User: The target is an RNA 2',3'-cyclic phosphodiesterase from an unclassified Chloroflexota bacterium, or possibly one domain of it.

Target sequence: MNHDDEIRAFIAIPLPKDVTEYLTQIISDLKLTFPDKSVKWVQPENIHLTLKFLGNISKSTLHFLFEKLKTENQFAPFNLTINKIGAFPSLYKPHVIWVGTSSHNTLSELAQFVEKSTSMVKNENDSKSFSPHLTIARLRPGIKKDHFDIIKQELYKRKEINSISFTINHYCVYQSILTTKGPIYTELRKYNF

Starting minibinder, 63 residues: DILDEEEIEKFVRFMRYMADLFAEGPNSKIEYELEDDDGNSVEITFELKNGKLSSRVRRRRRR

Predicted complex (target, then binder):
């Protein structure tokens, strides 16, 4: 099999428009306080809750997965609340900025179902824990120490944010096409609860 | 601190799926340097070649 027969794919929960608008406001507020050109921001339309990254997979494997990913009434719609801002590796040494929530049992169960259903697609590391995160930004490489310290201070001030809740009632398989302006995501399949 | 092997593996795992959000085309590179309070550092490189992602971790100790 050659690379022309492969596509880059992932499995994720897309966000409703009101949640995307809420995140756009958070990003706008942070942009006002962060040093100029210190951070690369995720386009709000690309923000999603990834359940599993599949990488480059063959089209035949992908079609096999479409059957395995049917939930067959195992899940009912459930709510998720976004109420905090965080960073990887930590707020003390932030390099990736995310918004998130506490763990949610149903979301964790969905992630486990996806992992089990796609077990033939190997990850470099097995998922040991799942925590819901919505990535909004990364720090650019080579940022000056004083700029880094400003970002760290502003993130710490805002680690708790006004909450928004939304209903999760489906998940999708996406194709990712990488461009110089960011990824273009194409929905390949939708699985309703 | 941050240079613990398990913590680095967690960071790399999350960054591997984040690469799509930050990639600047099918041939691009994203580099991070993580430093602890003692001056030890970890360089993490995420590289896309023809749309294929690879990652590399290099450790460096300092006093």
């Amino acid at each position: 099999m050659n690379h022309d027969d492969e596509i880059r794919a992932f499995i994720a929960i897309p966000l409703p428009k009101d949640v995307t608008e809420y995140l756009t406001q958070i990003i706008s507020d942070l942009k006002l306080t962060f040093p100029d050109k210190s951070v690369k921001w995720v386009q709000p339309e690309n923000i999603h809750l990834t359940l599993k990254f599949l990488g480059n997979i063959s089209k035949s494997t992908l079609h096999f997965l479409f059957e395995k990913l049917k939930t067959e009434n195992q899940f009912a719609p459930f709510n998720l609340t976004i109420n905090k801002i965080g960073a990887f590796p930590s707020l003390y040494k932030p390099h990736v900025i995310w918004v998130g929530t506490s763990s949610h049992n149903t979301l964790s169960e969905l992630a486990q179902f996806v992992e089990k259903s796609t077990s033939m697609v190997k990850n470099e590391n097995d998922s040991k824990s799942f925590s819901p995160h919505l990535t909004i930004a990364r720090l650019r490489p080579g940022i000056k120490k004083d700029h880094f310290d400003i970002i760290k201070q502003e993130l710490y001030k805002r680690k708790e944010i006004n909450s928004i809740s939304f209903t999760i009632n489906h998940y999708c398989v996406y194709q990712s096409i990488l461009t110089t302006k960011g990824p273009i995501y194409t929905e390949l399949r939708k699985y309703n609860f | 601190d941050i240079l613990d092997e398990e913590e680095i593996e967690k960071f790399v795992r999350f960054m591997r799926y984040m690469a799509d959000l930050f990639a600047e085309g099918p041939n691009s590179k994203i580099e991070y340097e993580l430093e602890d309070d003692d001056g030890n550092s970890v360089e993490i490189t995420f590289e896309l070649k023809n749309g294929k992602l690879s990652s590399r971790v290099r450790r460096r100790r300092r006093r």

What is the site like?

Expert: It spans target strands and loops, mixing nonpolar F88, P89, V96 and L178 with polar H48, H133 and T135 and charged R8, K40 and R138. The binder meets it with a helix, strands and loops. All structures and outcomes here are computed, not measured experimentally.

User: What does the binder substitution P26→Q do?

Expert: It brings a large predicted loss. P26, in a loop, only grazes target L178, yet the mutant has no reliable pose. Proline's rigidity may help shape that loop.

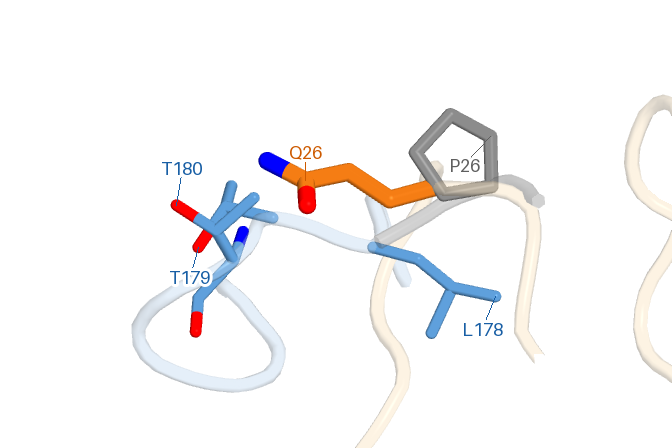
P26→Q overlaid on the parent pose near target L178, T179 and T180, with the old side chain gray, the new orange and target residues blue. In every panel, a dashed line is a polar contact in that particular model; a bond that most other predictions lack is treated as absent in the text.

User: And I30→V, in the first strand?

Expert: Predicted binding is essentially unchanged. Both side chains rest against target R138, so the extra carbon seems dispensable. The parent sequence stays.

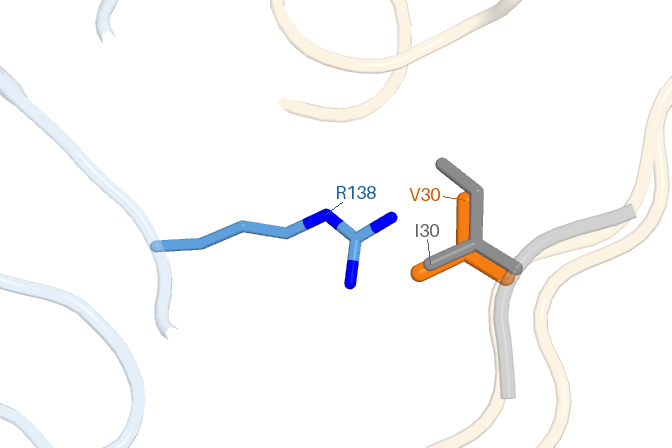
I30→V beside target R138.

User: What about I2→L with P26→K, both in loops?

Expert: This mutant is predicted to bind far worse. I2 lies against target P89 and K93 in the parent, but the mutant cannot be placed with confidence. Losing proline is again a suspect, though I2→L may contribute.

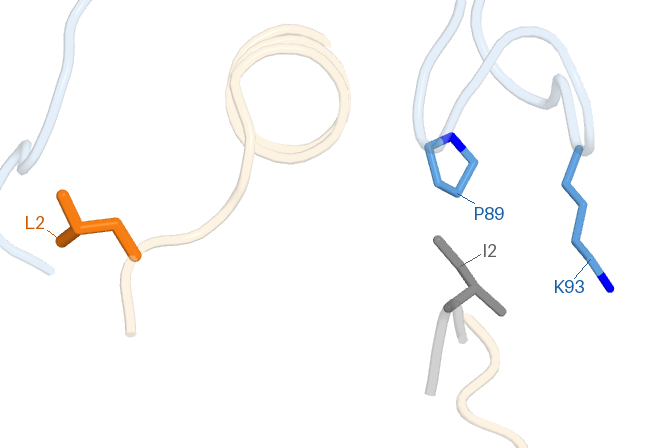
I2→L overlaid on the parent pose near target P89 and K93.

User: How about F22→E in the helix with E24→S just beyond it?

Expert: The pair is a poorer predicted binder, with an uncertain pose. F22 nestles among target K40, V42, T135, A137 and R138, while E24 forms a salt bridge with K40. Removing either the ring or that bridge could be responsible.

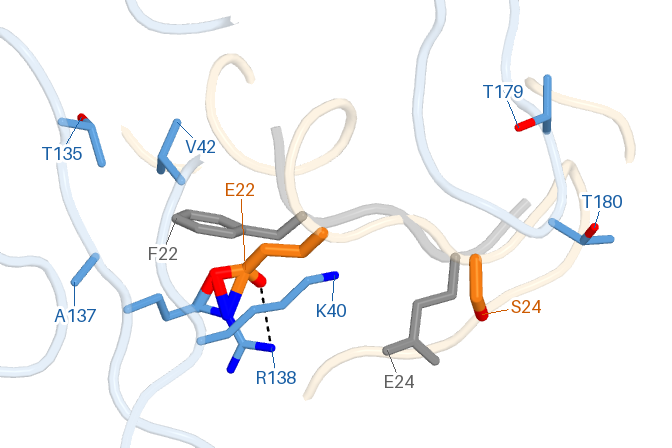
F22→E and E24→S near target K40, V42, A137 and R138.

User: L21→Q in the helix, with K52→R in the third strand?

Expert: That gives a large predicted gain and becomes the parent sequence. L21 only packs, against target V42, N46 and T135; glutamine touches V42 and H48 and hydrogen-bonds to N46's backbone. Where K52 hardly reaches the target, arginine hydrogen-bonds to H3 and forms a salt bridge with E6. Either substitution's polar contacts could explain the gain.

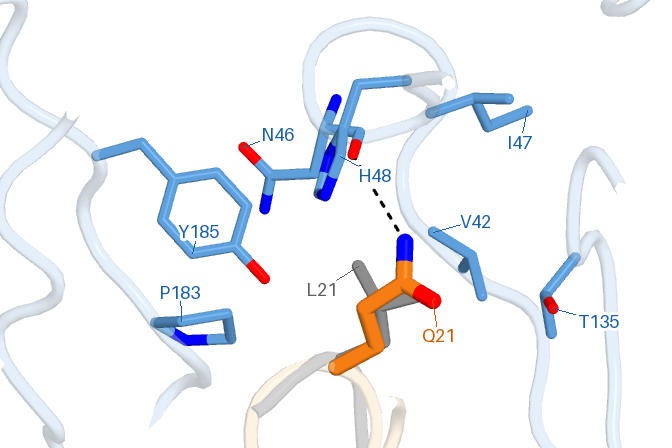
L21→Q among target V42, N46, H48 and T135.

User: What happens with I2→L and F22→Y?

Expert: The mutant is a much poorer predicted binder. L2 lets go of target K93. Y22 stays by target K40 and R138 but loses V42, T135 and A137, perhaps because its hydroxyl fits poorly there. Neither substitution is isolated.

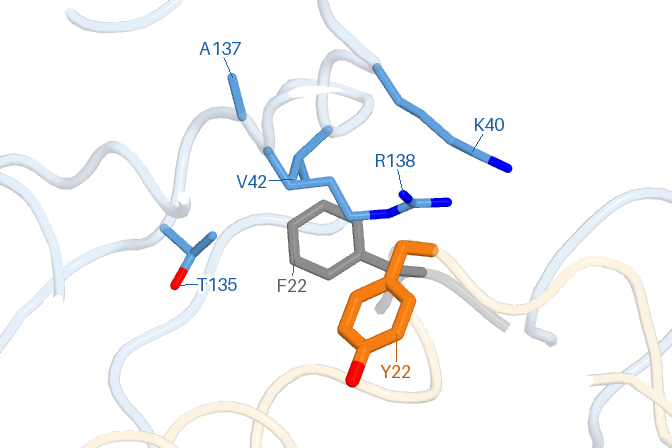
F22→Y among target K40, V42, T135, A137 and R138.

User: And E35→W, in the first strand?

Expert: It is predicted to bind worse. Tryptophan keeps the backbone hydrogen bond to target K93 and adds packing on H95 and I143, but binder M15 loses target F88 and V96. The bulk may shift the helix.

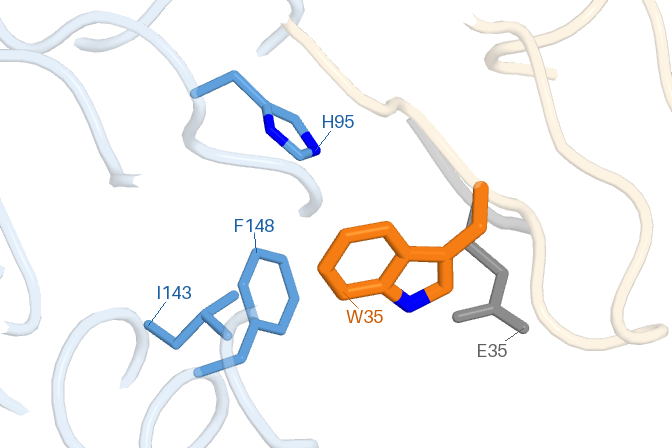
E35→W near target H95, I143 and F148.

User: What does Y17→Q do in the helix?

Expert: It makes a better predicted binder and is carried forward. Tyrosine packs against target F53 and hydrogen-bonds to N123, whereas glutamine only brushes F53 and N125. Meanwhile binder M18 reaches target H133, and binder Q21 trades its hydrogen bond to target N46 for one to T135. The benefit may come from the helix resettling.

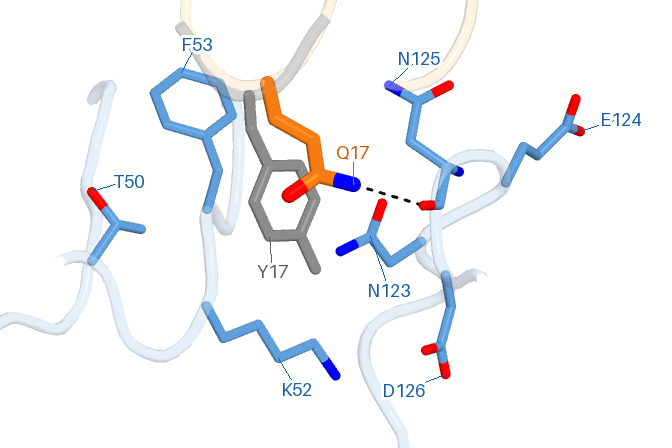
Y17→Q near target F53, N123 and N125.

User: F14→S in the helix, with Y32→D in the first strand?

Expert: The result is a predicted loss. S14 still touches target F88 and hydrogen-bonds to T135. D32 hydrogen-bonds to target H95 but gives up tyrosine's packing on V96 and R138. The new bonds apparently cannot make up for the missing rings.

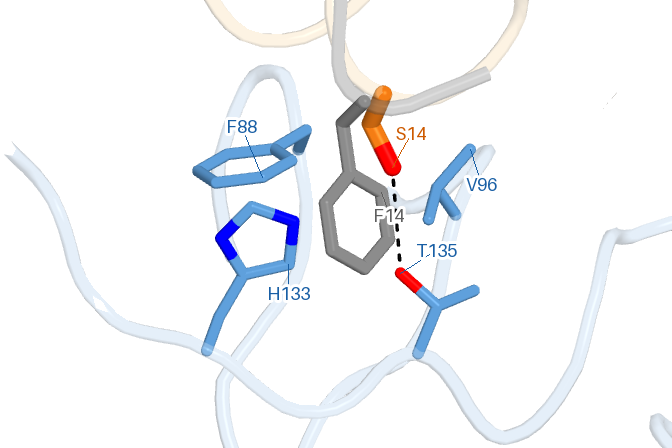
F14→S near target F88, V96, H133 and T135, with the parent overlaid on the mutant's pose.

User: How about R13→N in the helix and D37→M in a loop?

Expert: Together they are predicted to bind much worse. Position 13 only skims the target around E124 either way. D37 hydrogen-bonds to and packs against target Y92, while methionine finds no lasting partner, a plausible but unproven cause.

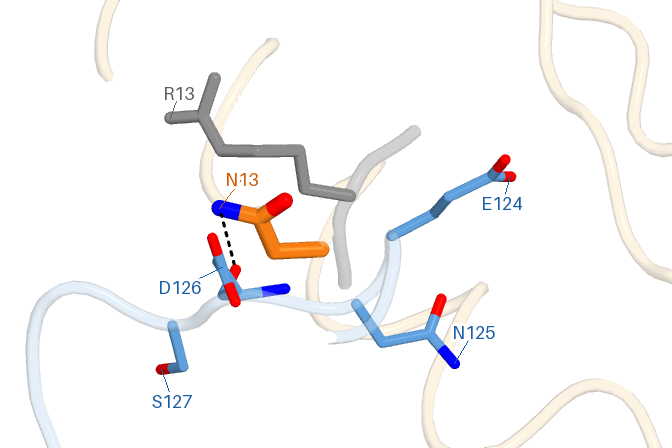
R13→N near target E124, N125, D126 and S127.

User: And the helix neighbors Q17→L and M18→F?

Expert: They cause a large predicted loss. L17, like glutamine, scarcely touches the target. F18 swaps methionine's contacts with target V96 and H133 for T135, and binder Q21 loses its hydrogen bond to that threonine. The ring may crowd this polar spot, though leucine could share the blame.

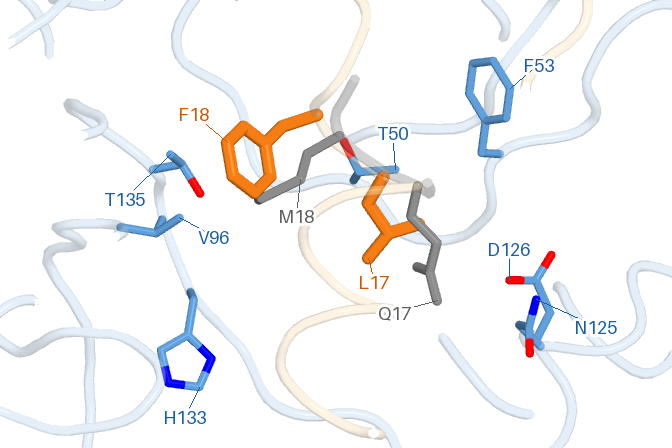
Q17→L and M18→F near target F53, V96, H133 and T135.

User: What about F22→L alone?

Expert: Predicted binding is far worse, and no dependable pose emerges. Leucine is also nonpolar, so phenylalanine's size and flat shape probably matter against target V42, T135, A137 and R138.

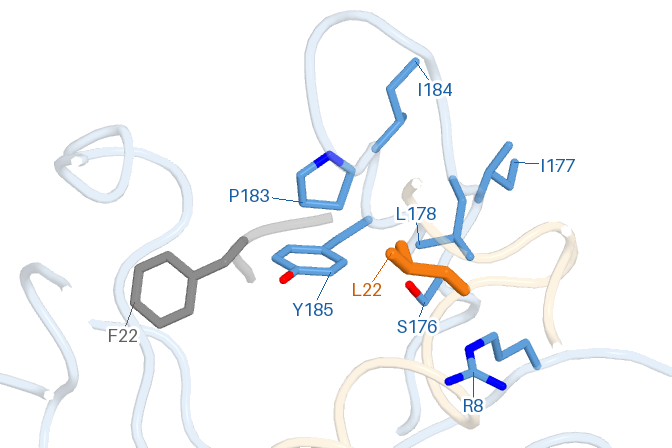
F22→L overlaid on the parent pose, with target R8, S176, L178 and Y185 drawn.

User: M18→D in the helix, with E33→I in the first strand?

Expert: This is a better predicted binder and the new parent sequence. Methionine packs on target V96 and H133, whereas aspartate hydrogen-bonds to H133 and T135. I33 rests on target P141, where glutamate makes only glancing contacts nearby. Both match their partners' chemistry, so the credit cannot be divided.

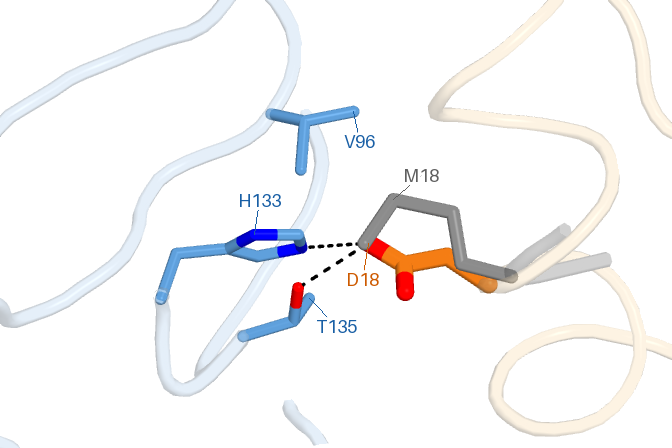
M18→D near target V96, H133 and T135.

User: How does F22→L fare in this parent?

Expert: It is a predicted loss, milder than before. Leucine keeps target T135, A137 and R138 and reaches V96, but leaves K40 and V42. Binder G25 also loses its backbone hydrogen bond to target T179, suggesting the ring helps position the following loop.

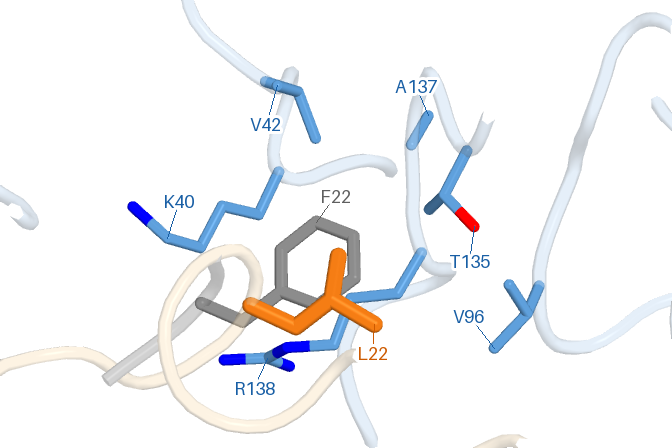
F22→L among target K40, V42, V96, T135, A137 and R138.

User: And G51→D with R52→Y, entering the third strand?

Expert: The mutant is predicted to bind about equally, so the parent stays. D51 preserves the backbone hydrogen bond to target R8. Y52 replaces the salt bridge to target E6 with hydrogen bonds to E6 and H3, and adds packing on M1 and N56, apparently an even trade.

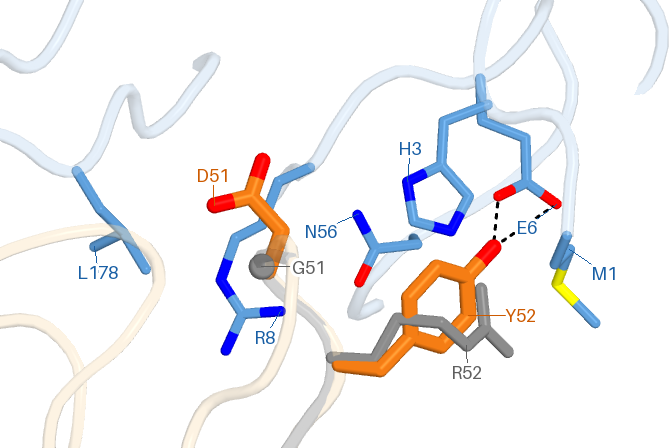
G51→D and R52→Y near target M1, H3, E6, R8 and N56.

User: What about I2→V with P26→V?

Expert: That pair is a poorer predicted binder. V2 gains target P89 and K93, where I2 has no stable contact, but V26 loosens proline's packing on L178. Binder Q21 also loses its hydrogen bonds to target N46 and H48. Proline may again matter, though it is not isolated here.

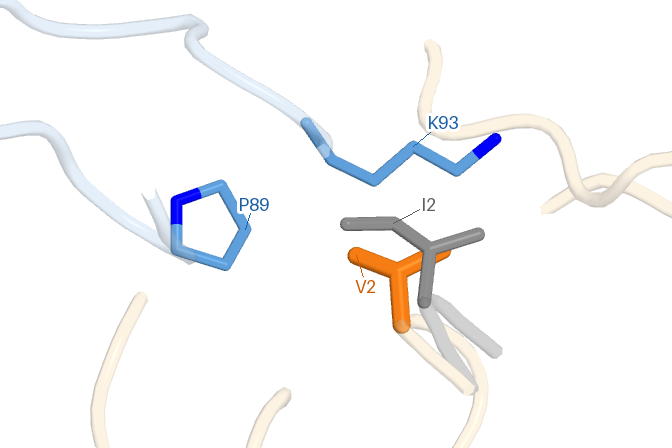
I2→V near target P89 and K93.

User: And R13→F in the helix?

Expert: There is no real predicted change, and it is not kept. Both side chains lie against target N125, so arginine's charge seems unnecessary.

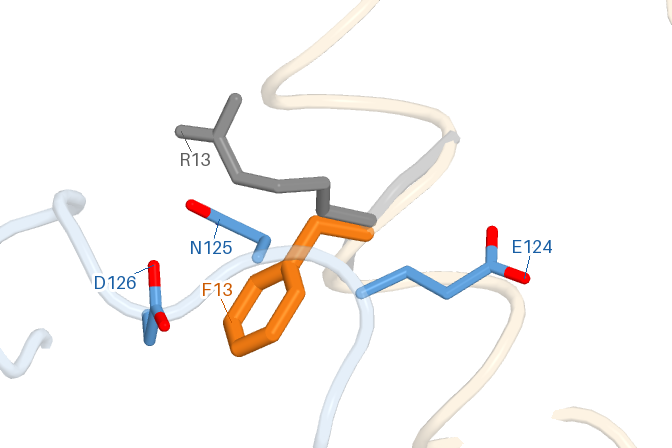
R13→F near target E124, N125 and D126.

User: Which design is best overall?

Expert: The one carrying Y17→Q, M18→D, L21→Q, E33→I and K52→R. It is predicted to bind far better than the start, with a confidently modelled interface.

Final sequence: DILDEEEIEKFVRFMRQDADQFAEGPNSKIEYILEDDDGNSVEITFELKNGRLSSRVRRRRRR

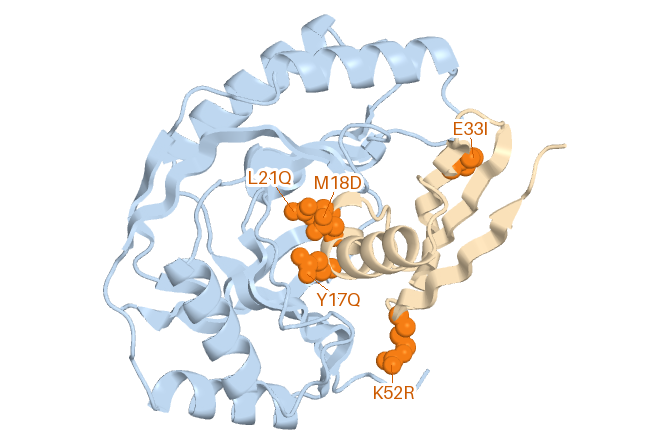
The final complex, with the target pale blue, the binder pale orange and substituted side chains as orange spheres.

User: What does this target want from a binder?

Expert: The predictions favor a helix combining nonpolar packing with well-placed polar groups. Binder F22 fills the patch around target V42, A137 and R138, while F11, F14 and M15 cover target F88. Between them, the favored helix is polar: D18 pairs with target H133 and T135, Q21 with N46 and H48, and D20 with R8 and S176. Glutamine is preferred to tyrosine at binder position 17.

Farther out, the predictions favor binder P26 by target L178, Y32 against V96 and R138, I33 on P141, and a side chain at 52 that can bond to E6. They tolerate valine at 30 and phenylalanine at 13.

They disfavor replacing binder F22 or P26, tryptophan at 35, and the paired substitutions that strip the rings from 14 and 32 or put leucine and phenylalanine at 17 and 18.